The target is the bacterial protein ribosome-binding factor A: MNGSIRTEKVAQTIRETLMNVLLRDVSDPRLSEVMVTDVKVSKDLHLARVYYDTRDGAALEEKKQKEIEKGLKSATPFLRRKIGEAMATKFTPDLRFERDTHSGEVAHLMSLMDQISHQDTSTSSEE

The starting binder is a nanobody, numbered sequentially along its chain: EVQLVESGGGLVQAGGSLRLSCVASGITISNDWLAWYRQPPGNERDWVATIKGDKTWYADSVKGRFTVSRDNAKNTLYLQMNSLEPEDTATYYCWDRRRRIWGQGTLVTVSS

Folding the sequences together gives this model.
């Protein structure tokens, strides 16, 4: 197998493990509305970038964002241990949590609204 | 009272399709993180799919075969399952992350 397939399988394992663990095993109230959206693993398998979103999305207050970051930092040793158990490897990647900056729900909705507005104007002009 | 109630499970031949429903009562789910999980016989509950707004995410084992959706007017979460395989045999649960509640589950059995 080539390294690209291995990194994809590792990322898949991490994402699914984190989704299970956040549901069952982490009760930190700072993390109650955090959801893992994607995981990308470095080619050398030493770093996993874990993208997450929150219920509030782009409207998240700075104070709440800081609380989430503290909760994720506090949970990292536990999350890494669970990932290590699932991977059955000698080492576990370091976790770097990144907020999903494509607040896709809002950005997608804004894009659709722009399209609707331009369509109405264009249709009227043609006839 | 707040409840999630799954339905639509049953026995299906491999290659077949099923649509699961999860009806919420006592709450409005239009902006919630909603998910499907499944518990294969003798195993732990595993994540299947998540929906939030227009965004969806899938476990790699179901990607391309399963589709999660929501009907806000009916306050219902759906899981459309196509090209079913025996490995998909499990009890399927819906999950509302905000309220940390599970439904009771619906059993899906896929025979070869």
């Amino acid at each position: 197998m080539n390294g690209s397939i291995r990194t994809e399988k590792v990322a898949q394992t991490i994402r699914e493990t984190l989704m299970n663990v956040l549901l069952r095993d982490v009760s930190d109230p700072r993390l109650s509305e955090v959801m893992v959206t994607d995981v990308k693993v470095s080619k050398d398998l030493h770093l996993a970038r874990v993208y997450y979103d929150t219920r509030d999305g782009a409207a998240l207050e700075e104070k709440k964002q800081k609380e989430i970051e503290k909760g994720l930092k506090s949970a990292t040793p536990f999350l890494r241990r669970k990932i290590g158990e699932a991977m059955a490897t000698k080492f576990t990647p370091d976790l770097r949590f990144e907020r999903d900056t494509h607040s896709g729900e809002v950005a997608h909705l804004m894009s659709l609204m722009d399209q609707i507005s331009h369509q109405d104007t264009s249709t009227s002009s043609e006839e | 009272e707040v409840q999630l109630v799954e339905s639509g499970g049953g026995l299906v031949q491999a290659g077949g399709s099923l649509r699961l429903s999860c009806v919420a009562s006592g709450i409005t789910i239009s902006n919630d993180w909603l998910a499907w999980y499944r518990q294969p016989p003798g195993n732990e509950r595993d994540w299947v799919a998540t929906i939030k707004g227009d965004k969806t995410w899938y476990a790699d084992s179901v990607k391309g075969r399963f589709t999660v959706s929501r009907d806000n007017a009916k306050n219902t979460l759906y899981l459309q399952m196509n090209s079913l395989e025996p490995e998909d045999t499990a009890t399927y649960y819906c999950w509302d992350r905000r309220r940390r509640i599970w439904g009771q589950g619906t059993l899906v059995t896929v025979s070869s």

All structures and effects on binding described here are computed, not measured.

## Candidate 1: W57Y

With W57Y, in the binder's CDR2, predicted binding holds. Tryptophan lies against target strand residue T37 and hydrogen bonds to its backbone. Tyrosine gives up that bond but touches both T37 and M35, apparently an even trade. The parent sequence stays as it is.

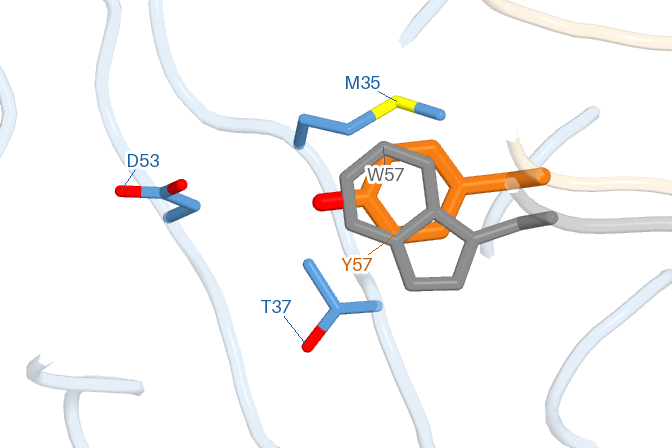
W57Y near target M35, T37 and D53, with the old side chain in gray, the new one in orange and target residues in blue. The close-ups each come from a single predicted structure, whose polar contacts are dashed; the text counts only contacts that most of the models share.

## Candidate 2: W33F

As far as binding the target goes, W33F in CDR1 is predicted to be detrimental. The parent's tryptophan rests on target M35 and D53. Phenylalanine is also aromatic, yet the candidate cannot be placed reliably, so no new contacts are available to explain the loss.

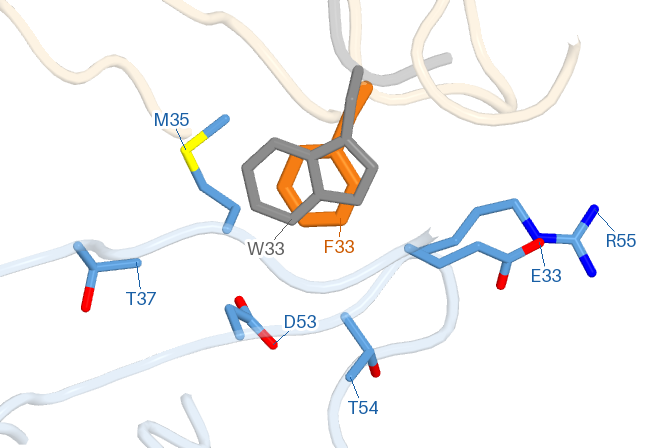
W33F with target M35, D53 and their neighbors.

## Candidate 3: W57T/W95Y

Predicted binding with W57T/W95Y holds. Threonine loses the hold on target T37 and only grazes R15 and M19, while in CDR3 the tyrosine keeps little of tryptophan's contact with target L23. Binder W33 gains a contact with target V34, which may partly compensate. Neither mutation is kept.

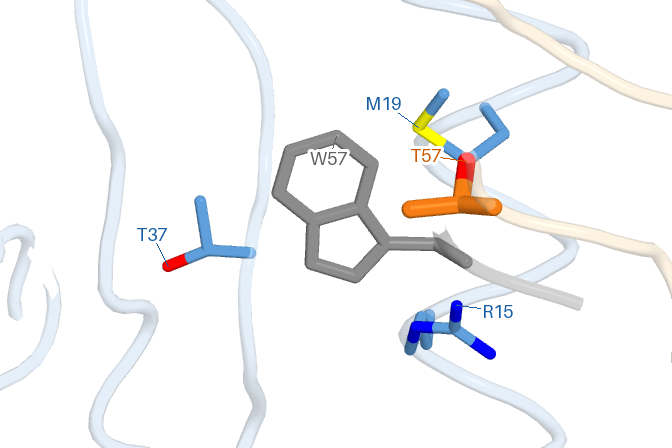
W57T with target R15, M19 and T37.

## Candidate 4: Y58R

Relative to the parent sequence, Y58R in CDR2 is likely neutral for binding. Both residues hydrogen bond to target R15 through their own backbone, an interaction that does not require a particular side chain. Tyrosine stays.

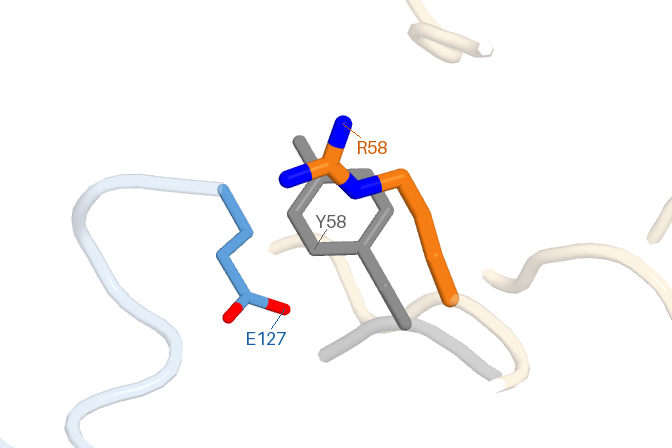
Y58R with target E127.

## Candidate 5: R100L

Predicted affinity for the R100L variant goes down. In CDR3, arginine hydrogen bonds to the backbone of target loop residue V26. Leucine's side chain has no hydrogen bond donor, a plausible reason for the loss, although the new complex is too uncertain to inspect.

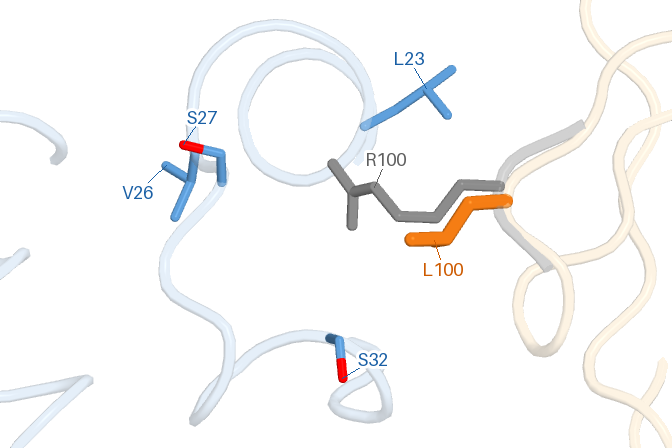
R100L laid onto the parent's pose, with target L23, V26, S27 and S32.

## Candidate 6: W33N

For W33N, the prediction is that binding worsens. A small polar amide replaces the broad ring lying on target M35 and D53. Asparagine is probably a poor partner for methionine, but no dependable pose emerges to show this.

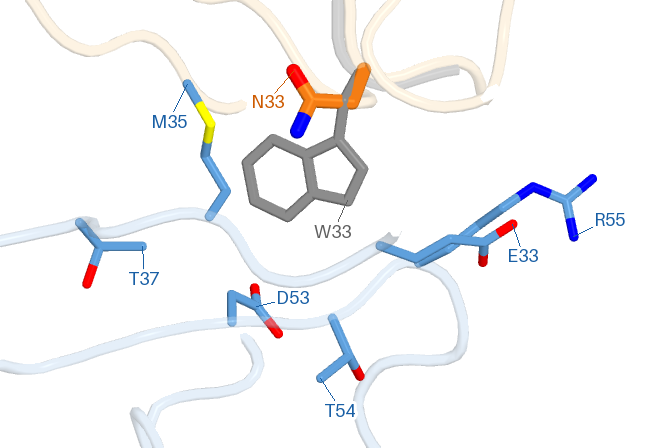
W33N laid onto the parent's pose, with target M35, D53 and their neighbors.

## Candidate 7: W33Y/K52Q

For binding the target, W33Y/K52Q is expected to be detrimental. It replaces both the tryptophan on target M35 and D53 and the CDR2 lysine lying against target R55. The binder's position becomes uncertain, and the two mutations' effects cannot be separated.

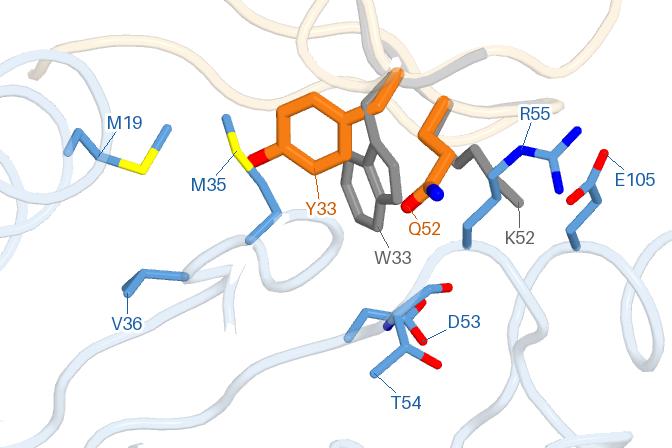
W33Y/K52Q laid onto the parent's pose, with target residues including M35, D53 and R55.

## Candidate 8: D32N/Y58D

With D32N/Y58D, modelled binding holds. CDR1 position 32 only brushes target R55, whether acid or amide. Position 58 keeps its backbone bond to target R15, now with a negative side chain, so its charge seems unimportant. Hydrogen bonds appear elsewhere, to target R55 and L23, without a net benefit, and the parent sequence is retained.

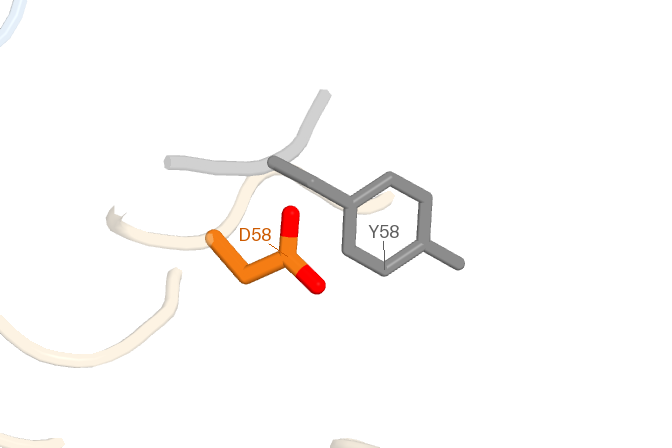
Y58D, with no target residue close enough to be drawn.

## Candidate 9: D54S

D54S in CDR2 is likely neutral for binding. Aspartate touches target H108, whereas serine finds no lasting partner. That contact therefore seems to contribute little. The mutation is not kept.

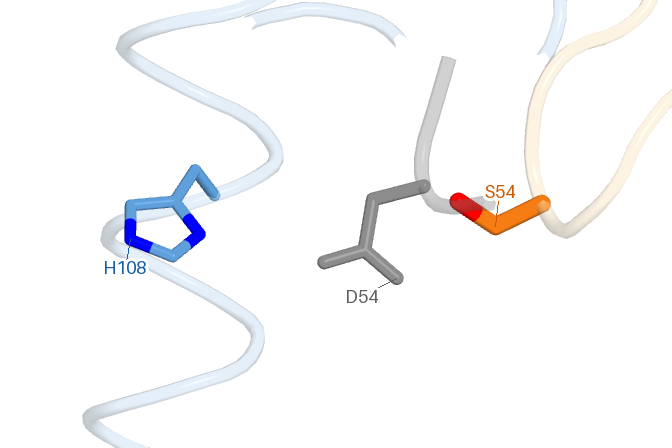
D54S with target H108.

## Candidate 10: W33I/D54T

Predicted affinity for W33I/D54T goes up, and this becomes the parent sequence. Isoleucine keeps the nonpolar contact with target M35 and exchanges D53 for target E33, while threonine loses touch with target H108.

The surrounding hydrogen bonds rearrange. Binder K52 reaches the backbone of target T54, and binder R97 trades the backbones of target L31 and V34 for those of L23 and V26. Since D54S is neutral, isoleucine is the likelier contributor, but neither mutation is tested alone.

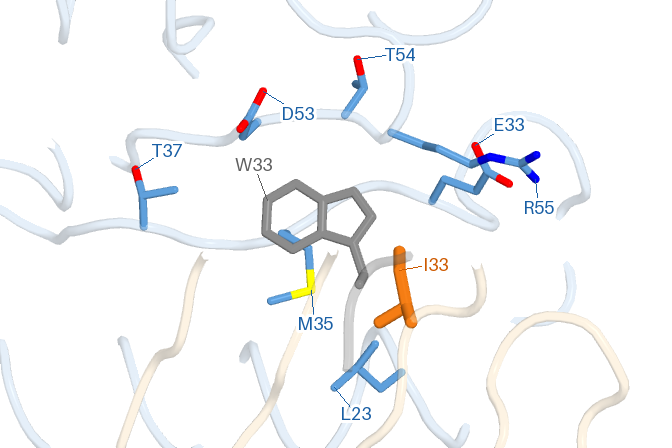
W33I with target residues including E33, M35 and D53.

## Candidate 11: R100Q

With R100Q, binding is predicted to worsen. In the new parent, arginine bonds to the backbone of target R24 and lies against S27. Glutamine can donate hydrogen bonds but is shorter and uncharged. Reach or charge may therefore matter, though the candidate yields no trustworthy pose.

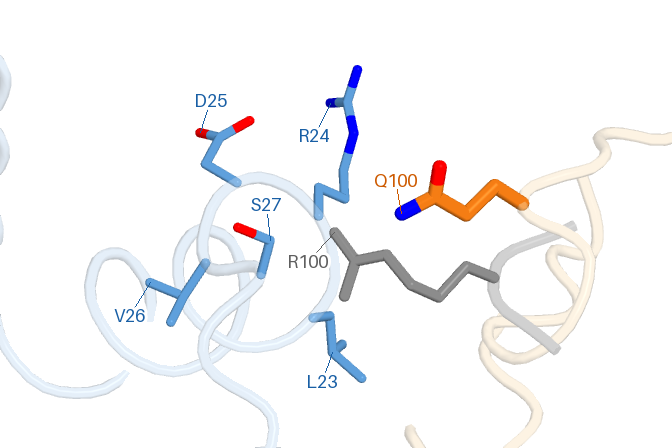
R100Q with target residues L23 through S27.

## Candidate 12: N31S/I33L

The CDR1 pair N31S/I33L is predicted to be detrimental to binding. In the parent sequence, N31 hardly reaches target R55, while I33 sits against target E33 and M35. Position 33 is thus the more natural suspect, but the modelled complex is too uncertain to assign the loss.

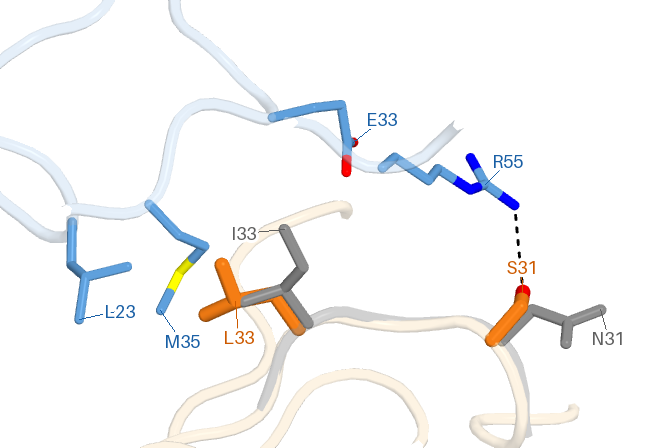
N31S/I33L with target L23, E33, M35 and R55.

## Candidate 13: I33L

Predicted binding with I33L alone worsens. Leucine leaves target E33 and M35 for L23, and binder K52 loses its bond to the backbone of target T54. Leucine and isoleucine have the same atoms but branch at different carbons, so shape appears to matter here as well as hydrophobicity.

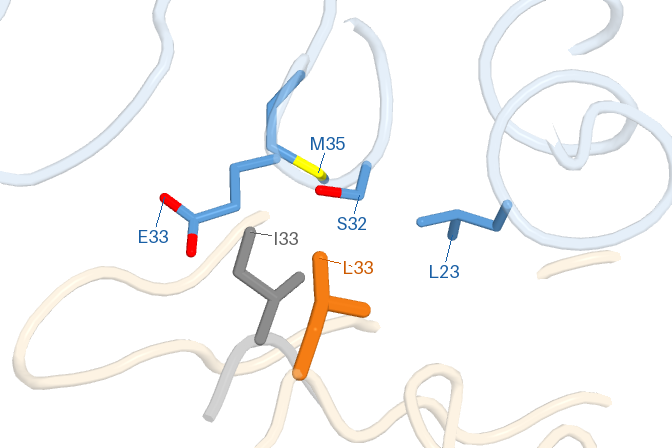
I33L with target L23, S32, E33 and M35.

## Candidate 14: W57Y

Relative to the present parent sequence, W57Y is likely to be strongly beneficial for binding, and it is carried forward. Tryptophan covers target M35 and T37. Tyrosine stays on M35 but now also contacts target D53 and hydrogen bonds to it, as suits a ring tipped with a hydroxyl. Binder K52 shifts from target R55 to M35 and the backbone of E33, and binder Y37 bonds to target N20.

The same mutation is neutral in candidate 1, where W33 occupies the surface of D53. W33I may have freed that surface for tyrosine, so a mutation's value can depend on its neighbors.

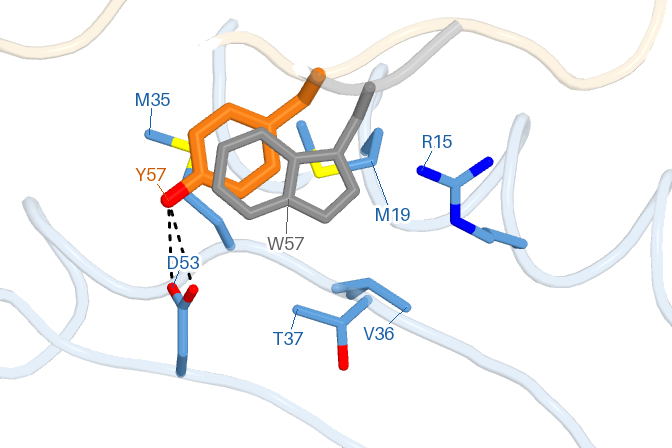
W57Y with target residues including M35, T37 and D53.

## Candidate 15: I33L

With Y57 in place, predicted affinity for the I33L variant goes down. Leucine again abandons target M35 for L23. The salt bridge from binder K52 to target D53 disappears, as does the bond from binder Y37 to target N20. Isoleucine's shape seems to support the neighboring polar contacts too.

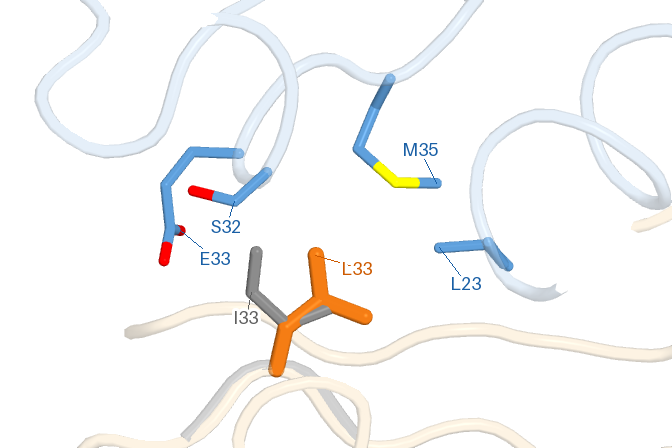
I33L, with the old binder laid onto the new pose, near target L23, S32, E33 and M35.

## Candidate 16: R100L

For R100L in this parent sequence, modelled binding worsens sharply. Arginine bonds to the backbones of target R24 and V26, whereas leucine makes no persistent contact. Binder Y57 also loses its packing against target D53. Together with R100Q, this suggests that the exposed backbone calls for a long, charged hydrogen bond donor.

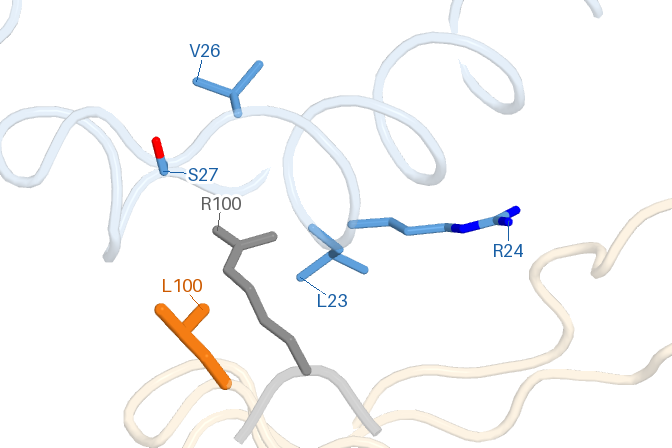
R100L with target L23, R24, V26 and S27.

## Candidate 17: I33A

As for binding the target, I33A is expected to be detrimental. Alanine's methyl group scarcely reaches target M35, which isoleucine packs against. Binder K52 swaps its salt bridge from target D53 to E33 and loses its bond to the E33 backbone. Being small and nonpolar is apparently not enough at position 33.

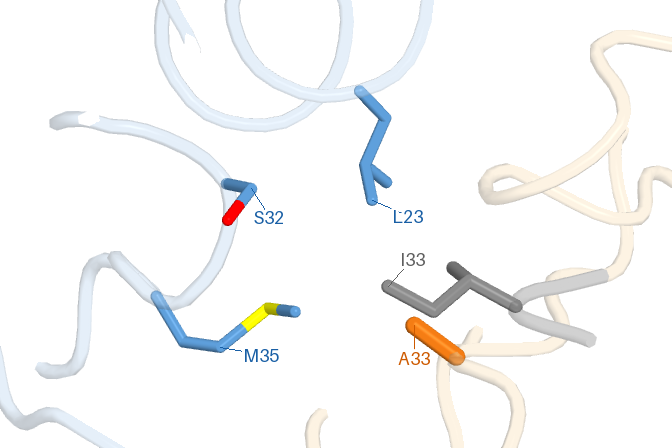
I33A with target L23, S32 and M35.

## Candidate 18: T50I

Predicted binding with T50I in CDR2 improves, making this the parent sequence. Threonine touches only target M35, while isoleucine also reaches M19 and L23 on the target's helix. Replacing a hydroxyl with a larger nonpolar group probably fills the space among these three hydrophobic side chains. Binder W95 also gains packing against L23, and binder W47 bonds to the backbone of target E16.

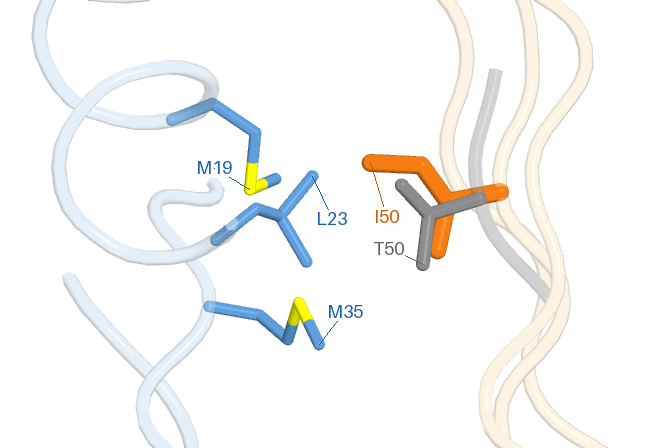
T50I with target M19, L23 and M35.

## Candidate 19: Y57V/A59G

Relative to the parent sequence, Y57V/A59G is likely to be strongly detrimental to binding. Tyrosine spans target M19, M35 and D53 and hydrogen bonds to D53, but valine retains only M35. Binder I33 also slips off M35, and binder K52 loses its salt bridge to D53. CDR2 position 59 only skims target R15 and E16 before and after. Losing tyrosine is the likelier cause, although glycine's added flexibility could contribute.

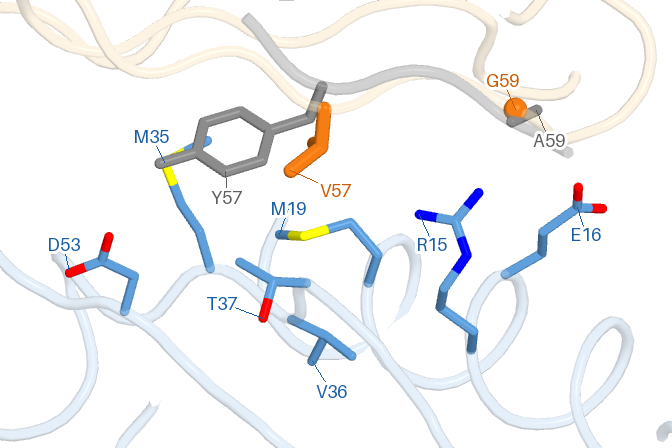
Y57V/A59G with target residues including R15, E16, M19, M35 and D53.

## What the target wants from a binder

The best design overall is candidate 18, which carries W33I/T50I/D54T/W57Y. It is predicted to bind far better than the start, and its interface is modelled with confidence.

Its sequence is: EVQLVESGGGLVQAGGSLRLSCVASGITISNDILAWYRQPPGNERDWVAIIKGTKTYYADSVKGRFTVSRDNAKNTLYLQMNSLEPEDTATYYCWDRRRRIWGQGTLVTVSS

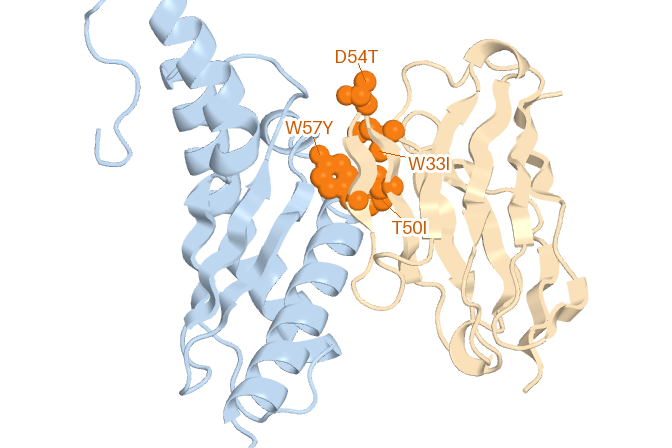
The final complex, with the target in pale blue, the binder in pale orange and side chains that differ from the start as orange spheres.

The predictions favor close nonpolar packing on target M19, L23 and M35. Isoleucine at binder position 50 touches all three, and isoleucine at 33 adds to the cover on M35. Alongside these, they favor tyrosine at 57, whose ring lies on both methionines while it hydrogen bonds to target D53. Binder K52 and K55 form salt bridges with that same aspartate.

They also favor arginine at binder position 100, which bonds to the target backbone around R24. Binder R97 bonds to the backbone of target L23, while Y37, W47, W95 and W102 lie against the target between E16 and R24, and binder D60 pairs with target R15. Of these supporting residues only W95 is varied, so their roles rest mainly on modelled contacts. Binder positions 54 and 58 appear tolerant.

The predictions argue against leucine or glutamine at binder position 100, and against leucine, alanine, asparagine or phenylalanine at 33. Once tyrosine at 57 engages target D53, they also disfavor shortening it to valine, at least together with A59G.